Researcher: The target is pyrimidine/purine nucleoside phosphorylase: MLNVNEYFEGRVKSIAFTNSQGVATVGVMEPGDYEFSTAKAEIMQVVSGALSVRLPEQEDWQTFAAGSRFDVPANSRFQVQISEQSAYLCYYLDEADA

The starting minibinder is: SLYRAFLDENPDVDPQFEGDAREAIEAFEENGPAAIEEAYRELKGKASPRFLRALLRFLRRRAQ

Backbone model:
Amino acid sequence: MLNVNEYFEGRVKSIAFTNSQGVATVGVMEPGDYEFSTAKAEIMQVVSGALSVRLPEQEDWQTFAAGSRFDVPANSRFQVQISEQSAYLCYYLDEADA
Amino acid sequence: SLYRAFLDENPDVDPQFEGDAREAIEAFEENGPAAIEEAYRELKGKASPRFLRALLRFLRRRAQ
């Protein structure tokens, strides 16, 4: 049974699933500022809209539009700014894949 | 590790919350029970209430 997870009081909603590529979430974010924490390394894929992201150990923001992707290291934090509703797909990488 | 114990006791934790759990538990290991209130303040309004209750219950048991 699929379940909808809510973050930031419903400003982010996501669904976890697993397929042949691994464990994933797909989600939608309202406009706003967010900070996420990671345990596993992640591959973030922007499906629709755009995410402005500040990655660990970087001072500058980068904007990732639909069709682009970025990697987030394990055991870290990253910041996201959203100016319009945006959708993402995220894969969580097992320790063996890192 | 305490993080592994948390995951074992809470197998239904959504992968997206694992980072929040790791950070809160590491803070508890470094700073002791004072980190529990900080985890509450940081995660209320961010993480789901169900996850937050499970995490805080886990940490409070270890603070005894």
């Amino acid at each position: 049974m699929l379940n909808v997870n809510e973050y930031f009081e419903g400003r982010v909603k996501s669904i976890a699933f697993t397929n042949s590529q691994g464990v994933a979430t797909v989600g939608v974010m309202e406009p706003g500022d967010y900070e996420f924490s990671t345990a596993k390394a992640e591959i973030m894929q922007v499906v629709s809209g755009a995410l402005s992201v500040r990655l660990p150990e970087q001072e500058d923001w980068q904007t990732f539009a639909a069709g682009s992707r970025f990697d987030v290291p394990a055991n870290s934090r990253f910041q996201v700014q959203i100016s319009e509703q945006s959708a993402y797909l995220c894969y969580y990488l097992d320790e063996a894949d890192a | 590790s305490l993080y592994r114990a948390f995951l074992d006791e809470n197998p239904d934790v959504d992968p997206q919350f694992e980072g929040d759990a790791r950070e809160a538990i590491e803070a508890f290991e470094e700073n002791g029970p004072a980190a529990i209130e900080e985890a509450y303040r940081e995660l209320k309004g961010k993480a789901s209430p169900r996850f937050l209750r499970a995490l805080l219950r886990f940490l409070r048991r270890r603070a005894q």

Modeller: Nothing here is measured; all structures and effects on binding are computed predictions.

Researcher: Is swapping binder Asp14 to Phe, Gln16 to Ile, Phe17 to Leu and Arg22 to Phe harmful or helpful?

Modeller: Very harmful, by prediction. The new side chains cannot supply the hydrogen bonds from Asp14 to target Asn5 and Tyr7, Gln16 to target Ser14 and Tyr88, or Arg22 to target Asn75. No reliable pose emerges, so new contacts are unknown.

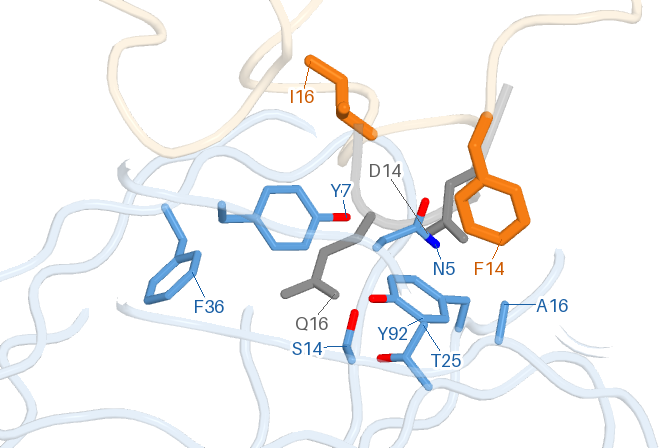
Gln16 to Ile and Asp14 to Phe, overlaid on the earlier pose, with old side chains gray, new ones orange and target residues, including Asn5 and Tyr7, blue. Each close-up shows one of several predicted models, with close polar atoms joined by dashes; a bond that most other predictions lack is treated as absent in the text.

Researcher: How do binder Pro15 to Glu, Gln16 to Phe, Gly19 to Glu and Gly45 to Pro alter the interaction?

Modeller: The predicted interaction is greatly diminished, and the binder's placement is uncertain. Pro15, in helix 2, originally rests against target Ala16, Val23 and Tyr92, a largely nonpolar patch that may disfavor a charge.

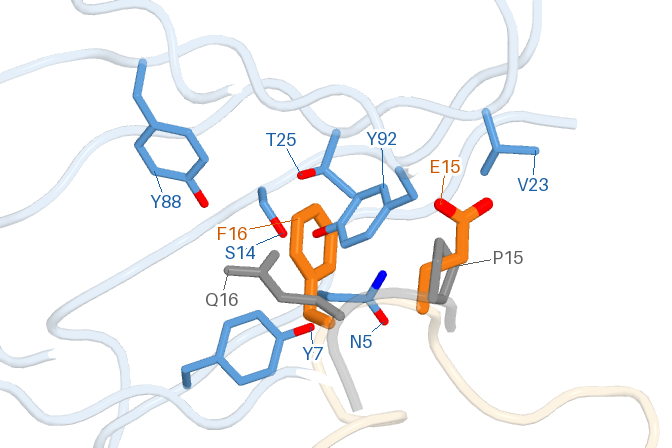
Gln16 to Phe and Pro15 to Glu, overlaid on the earlier pose near target Tyr7, Val23 and Tyr92.

Researcher: Do binder Asp14 to Tyr, Asp20 to Leu and Glu23 to Tyr hurt binding?

Modeller: Yes, predicted binding suffers badly, leaving no dependable pose. Tyrosine cannot reproduce Glu23's salt bridge from helix 2 to target Arg77, which may contribute.

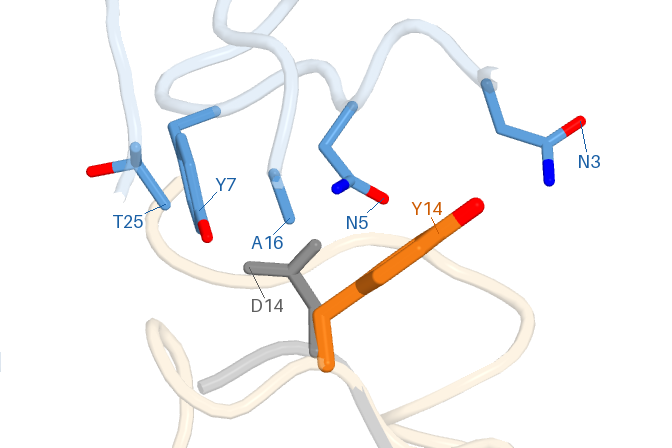
Asp14 to Tyr, overlaid on the earlier pose near target Asn5 and Tyr7.

Researcher: Imagine the binder with Asp14 to His, Gln16 to Val and Ala47 to Tyr. How does affinity compare?

Modeller: Expected affinity is much lower, with the geometry unresolved. Loop residue Ala47 only grazes target Glu6 beforehand, while Asp14 and Gln16 both engage target Tyr7, so that region may be disturbed.

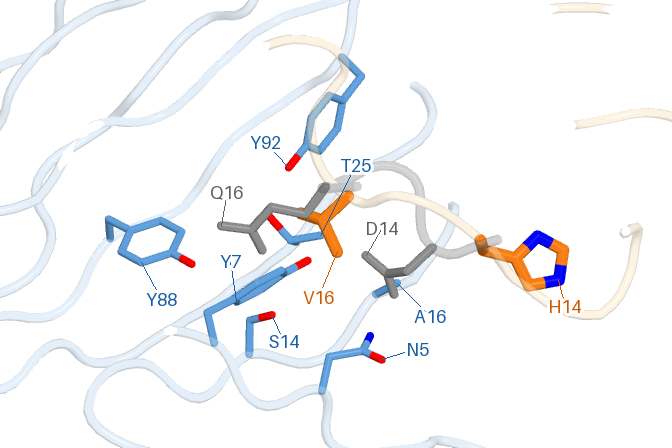
Gln16 to Val and Asp14 to His, overlaid on the earlier pose near target Tyr7 and Ser14.

Researcher: How do binder Asp14 to Tyr, Pro15 to Trp, Arg22 to Ser and Gly45 to Thr affect the bound state?

Modeller: It is strongly destabilised in the model, with no clear arrangement. Large rings may crowd positions 14 and 15, and serine probably lacks Arg22's reach to target Ala39 and Asn75.

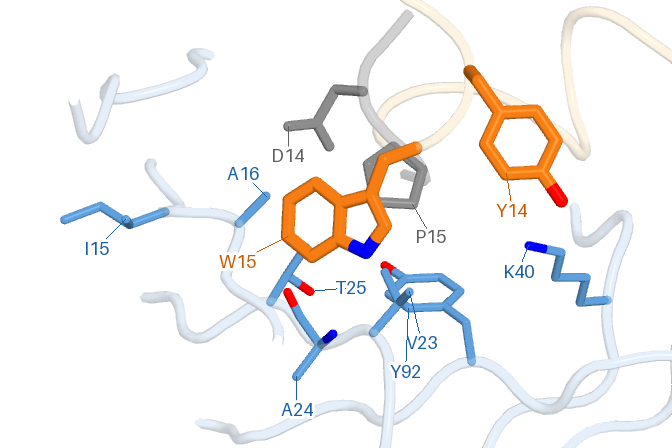
Pro15 to Trp and Asp14 to Tyr, overlaid on the earlier pose near target Val23 and Tyr92.

Researcher: Are binder Asp14 to Glu, Glu23 to Arg, Gly45 to Glu and Lys46 to Glu helpful or harmful?

Modeller: Harmful, as modelled. The pose is uncertain, but repulsion is plausible: position 23 turns positive beside target Arg77, while 45 and 46, in helix 3, turn negative near target Glu9 and Glu35.

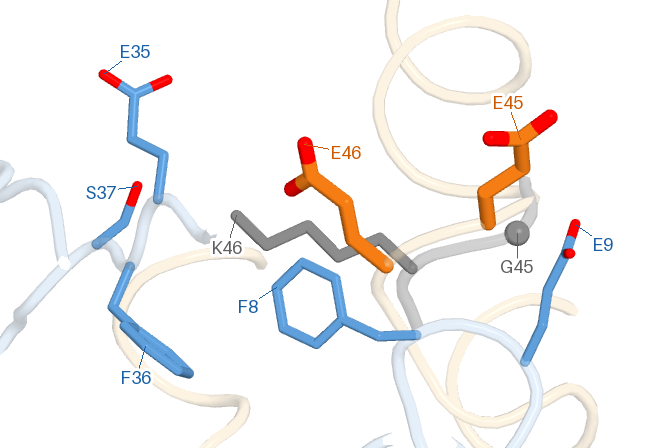
Lys46 to Glu and Gly45 to Glu, with target Phe8, Glu9 and Glu35.

Researcher: What do binder Glu18 to Asn, Arg22 to Glu and Glu42 to Trp do to the interaction?

Modeller: They sharply weaken it in the prediction, leaving new contacts undetermined. Tryptophan cannot keep Glu42's salt bridge to target Arg77, and glutamate may not replace Arg22 against target Asn75.

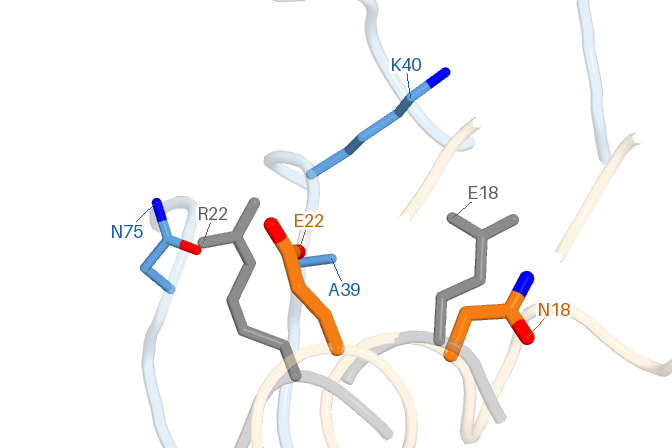
Arg22 to Glu and Glu18 to Asn, with target Ala39, Lys40 and Asn75.

Researcher: Does binding suffer with binder Pro15 to Val, Glu18 to Tyr and Gly45 to Val?

Modeller: Yes, computed binding is weaker. Originally Pro15 lies against target Tyr92 and Gly45 shares a backbone hydrogen bond with target Glu9. Without a trustworthy new pose, the cause stays open.

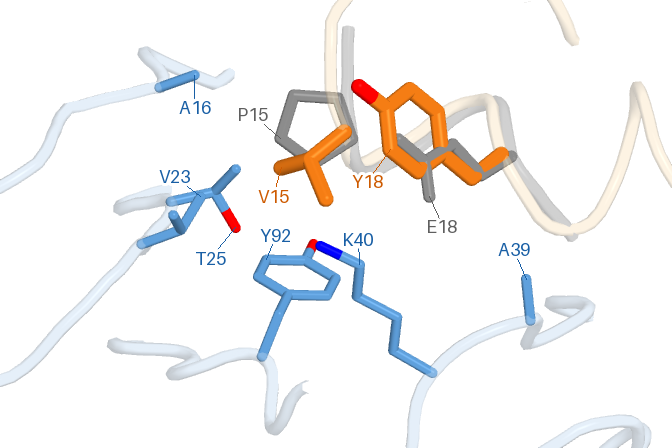
Pro15 to Val and Glu18 to Tyr, with target Val23, Lys40 and Tyr92.

Researcher: How would affinity compare with binder Gln16 to Phe, Gly19 to Glu and Glu23 to Gln?

Modeller: Far lower, by prediction, with no settled placement. Gly19 skims target Ser37, Thr38 and Ala39, where a side chain may not fit, and glutamine lacks Glu23's charge for target Arg77.

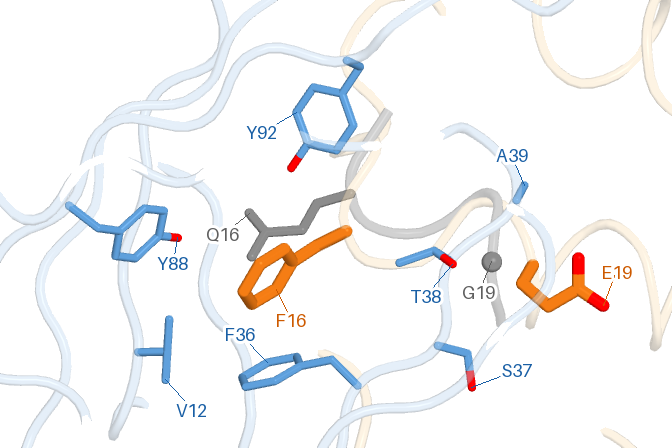
Gln16 to Phe and Gly19 to Glu, with target Phe36, Ser37 and Thr38.

Researcher: What happens to the bound state with binder Asp14 to Tyr, Gln16 to Trp, Glu23 to Asn and Gly45 to Ile?

Modeller: The modelled complex is greatly destabilised and poorly defined. Added bulk where Asp14 and Gln16 meet target Tyr7 could contribute, as could losing Glu23's salt bridge.

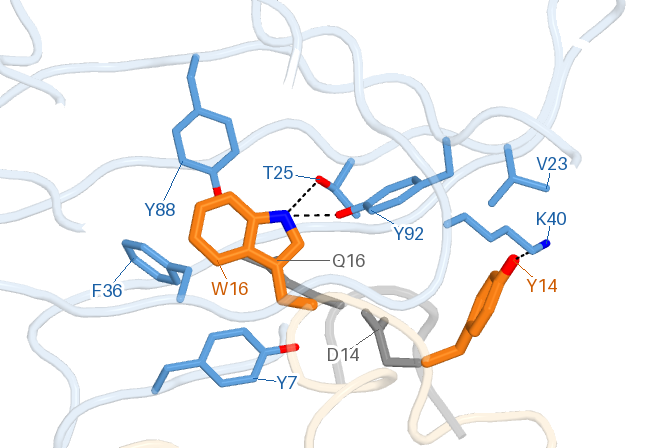
Gln16 to Trp and Asp14 to Tyr, with target Tyr7, Phe36 and Tyr88.

Researcher: Do binder Gln16 to Met, Arg22 to Thr, Glu42 to Leu and Lys46 to Gln help or harm?

Modeller: They do major predicted harm, and no convincing pose remains. The original residues contact target Tyr88, Asn75, Arg77 and Phe8 respectively, so several regions change and no single swap can be blamed.

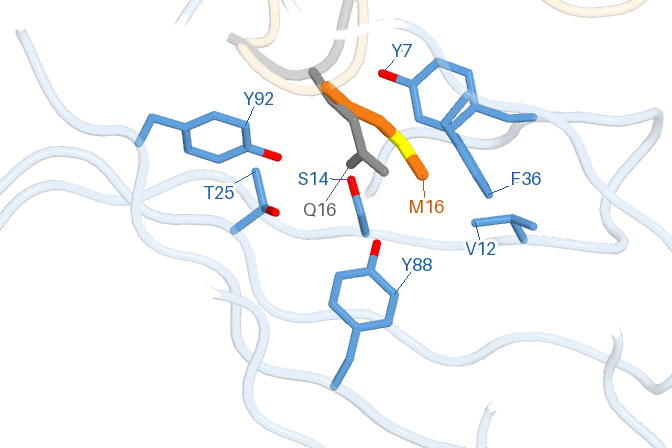
Gln16 to Met, with target Tyr7, Ser14 and Tyr88.

Researcher: How do binder Glu18 to Trp, Glu42 to Tyr and Lys46 to Trp change the interaction?

Modeller: It is predicted to diminish, so the start remains the best design so far. Trp18 gains packing against target Val23, Lys40 and Tyr92, and Trp46 keeps hold of target Phe8. But Tyr42 trades the salt bridge with target Arg77 for a hydrogen bond to target Glu35, and binder Gly45 loses its backbone bond. The losses may outweigh the added packing.

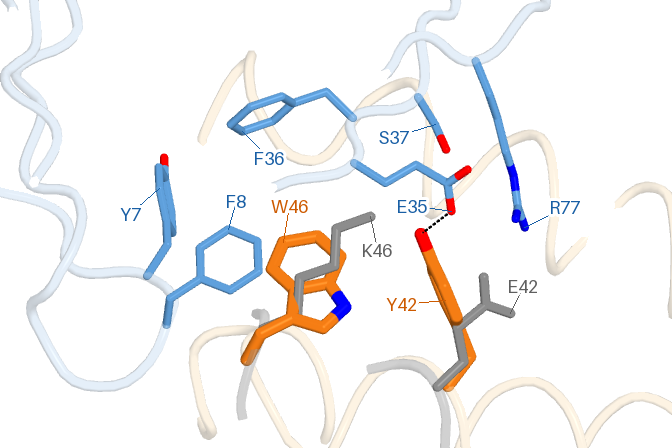
Lys46 to Trp and Glu42 to Tyr, with target Phe8, Glu35 and Arg77.

Researcher: Do binder Gln16 to Ile, Phe17 to Gln and Ala34 to Glu hurt binding?

Modeller: No, predicted binding improves, and all three swaps carry forward. Ile16 gives up glutamine's hydrogen bonds but nestles against target Tyr7 and Thr25, suggesting a nonpolar side chain suits this spot. Gln17 retains contact with target Tyr7, while Glu34 has no steady partner. Binder Asp14 and Pro15 gain packing against target Tyr7 and Thr25 respectively. Ile16 also appears in the unfavorable first trial, so the accompanying swaps matter.

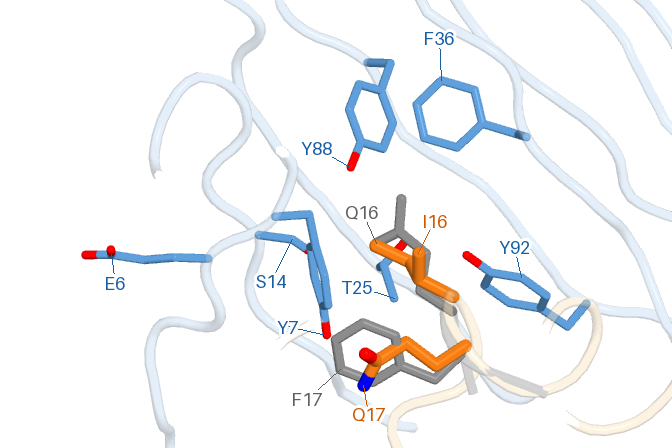
Gln16 to Ile and Phe17 to Gln, with target Tyr7, Ser14 and Thr25.

Researcher: Imagine that new binder with Asp14 to Tyr, Gly19 to Ile, Arg22 to Asn and Ser48 to Trp. How does affinity compare?

Modeller: Computed affinity is far lower, and the binder cannot be placed reliably. Tyrosine may disrupt Asp14's hydrogen bonds to target Asn5 and Tyr7, and isoleucine may crowd Gly19's approach to target Thr38.

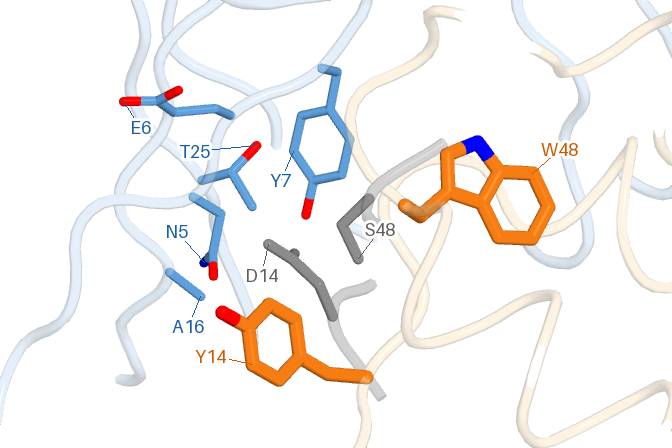
Asp14 to Tyr and Ser48 to Trp, overlaid on the earlier pose near target Asn5, Glu6 and Tyr7.

Researcher: How do binder Tyr3 to Phe, Asp20 to Phe, Asn31 to Arg and Gly45 to Pro affect the bound state?

Modeller: It is predicted to be stabilised, making this the best design so far. Asp20 only brushes target Ser37, whereas Phe20 sits against target Phe8 and Phe36, plausibly burying aromatic surface. Phe3, in helix 1, settles onto target Ala39, and Arg31 makes no lasting contact. Binder Ile16 shifts from target Thr25 to Phe36, and binder Lys46 gains a salt bridge to target Glu35, though near positive target Arg77.

There are costs: Pro45 loses the backbone bond to target Glu9, binder Asp14 its hydrogen bond to target Asn5, and binder Pro15 its contact with target Val23. No swap can be credited alone.

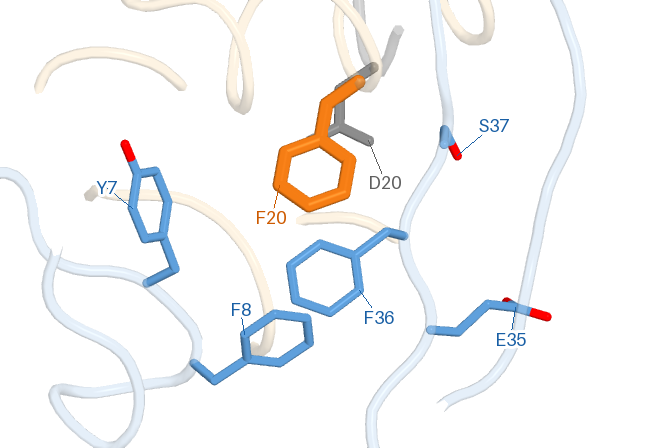
Asp20 to Phe, with target Phe8, Phe36 and Ser37.

Researcher: On that binder, are Pro15 to Tyr, Gln17 to Trp, Glu26 to Asn and Lys46 to Asn harmful or helpful?

Modeller: Very harmful in the model, with no credible pose. Asparagine cannot form Lys46's salt bridge to target Glu35, and the larger rings may fit poorly against target Tyr92 and Tyr7.

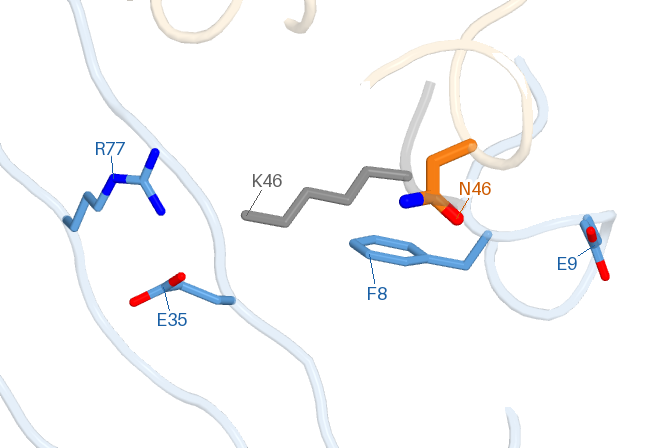
Lys46 to Asn, with target Phe8, Glu35 and Arg77.

Researcher: How do binder Pro15 to Glu, Gly19 to Glu and Arg31 to Asn alter the interaction?

Modeller: The predicted interaction falls steeply, and the pose is unclear. Burying charge may be costly where Pro15 meets target Thr25 and Tyr92, or where Gly19 approaches target Thr38.

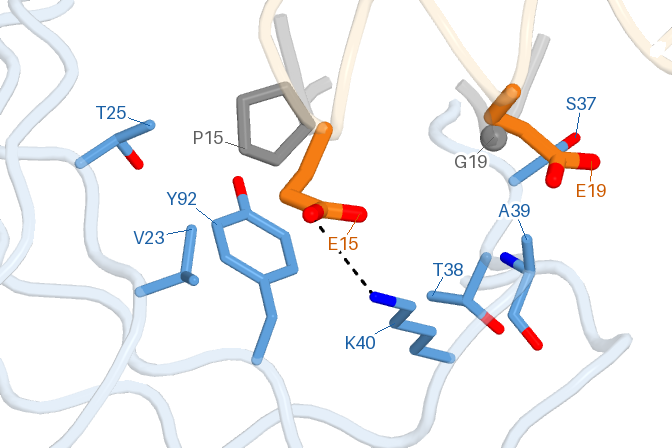
Pro15 to Glu and Gly19 to Glu, with target Thr25, Thr38 and Tyr92.

Researcher: Which design is best overall?

Modeller: The one carrying Tyr3 to Phe, Gln16 to Ile, Phe17 to Gln, Asp20 to Phe, Asn31 to Arg, Ala34 to Glu and Gly45 to Pro. It is predicted to be far better than the start, with a confidently modelled interface: SLFRAFLDENPDVDPIQEGFAREAIEAFEERGPEAIEEAYRELKPKASPRFLRALLRFLRRRAQ

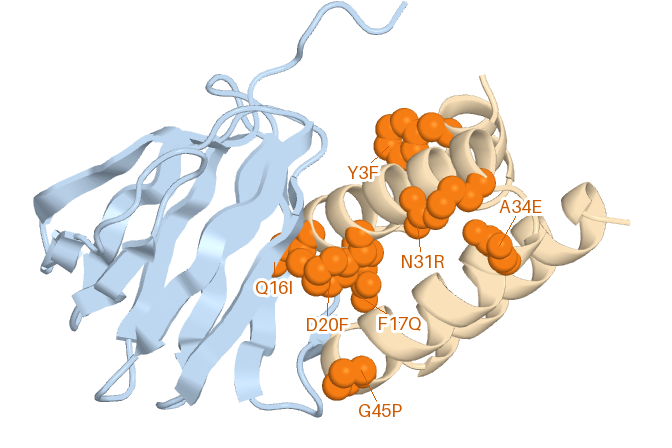
The whole final complex, with the target pale blue, the binder pale orange and side chains differing from the start as orange spheres.

Researcher: What does this target want from a binder?

Modeller: The predictions favor nonpolar side chains on its aromatic residues: binder Pro15 on target Tyr92, Ile16 on target Tyr7 and Phe36, and Phe20 on target Phe8 and Phe36. Around these, they favor polar or charged binder residues: Asp14 and Gln17 at target Tyr7, long Arg22 at target Ala39 and Asn75, acidic Glu23 and Glu42 at target Arg77, and Lys46 at target Phe8 and Glu35.

They disfavor replacing binder Asp14, Pro15 or Arg22, enlarging Gly19, or removing the salt bridges. Every trial combines several swaps, so each positional preference remains an inference.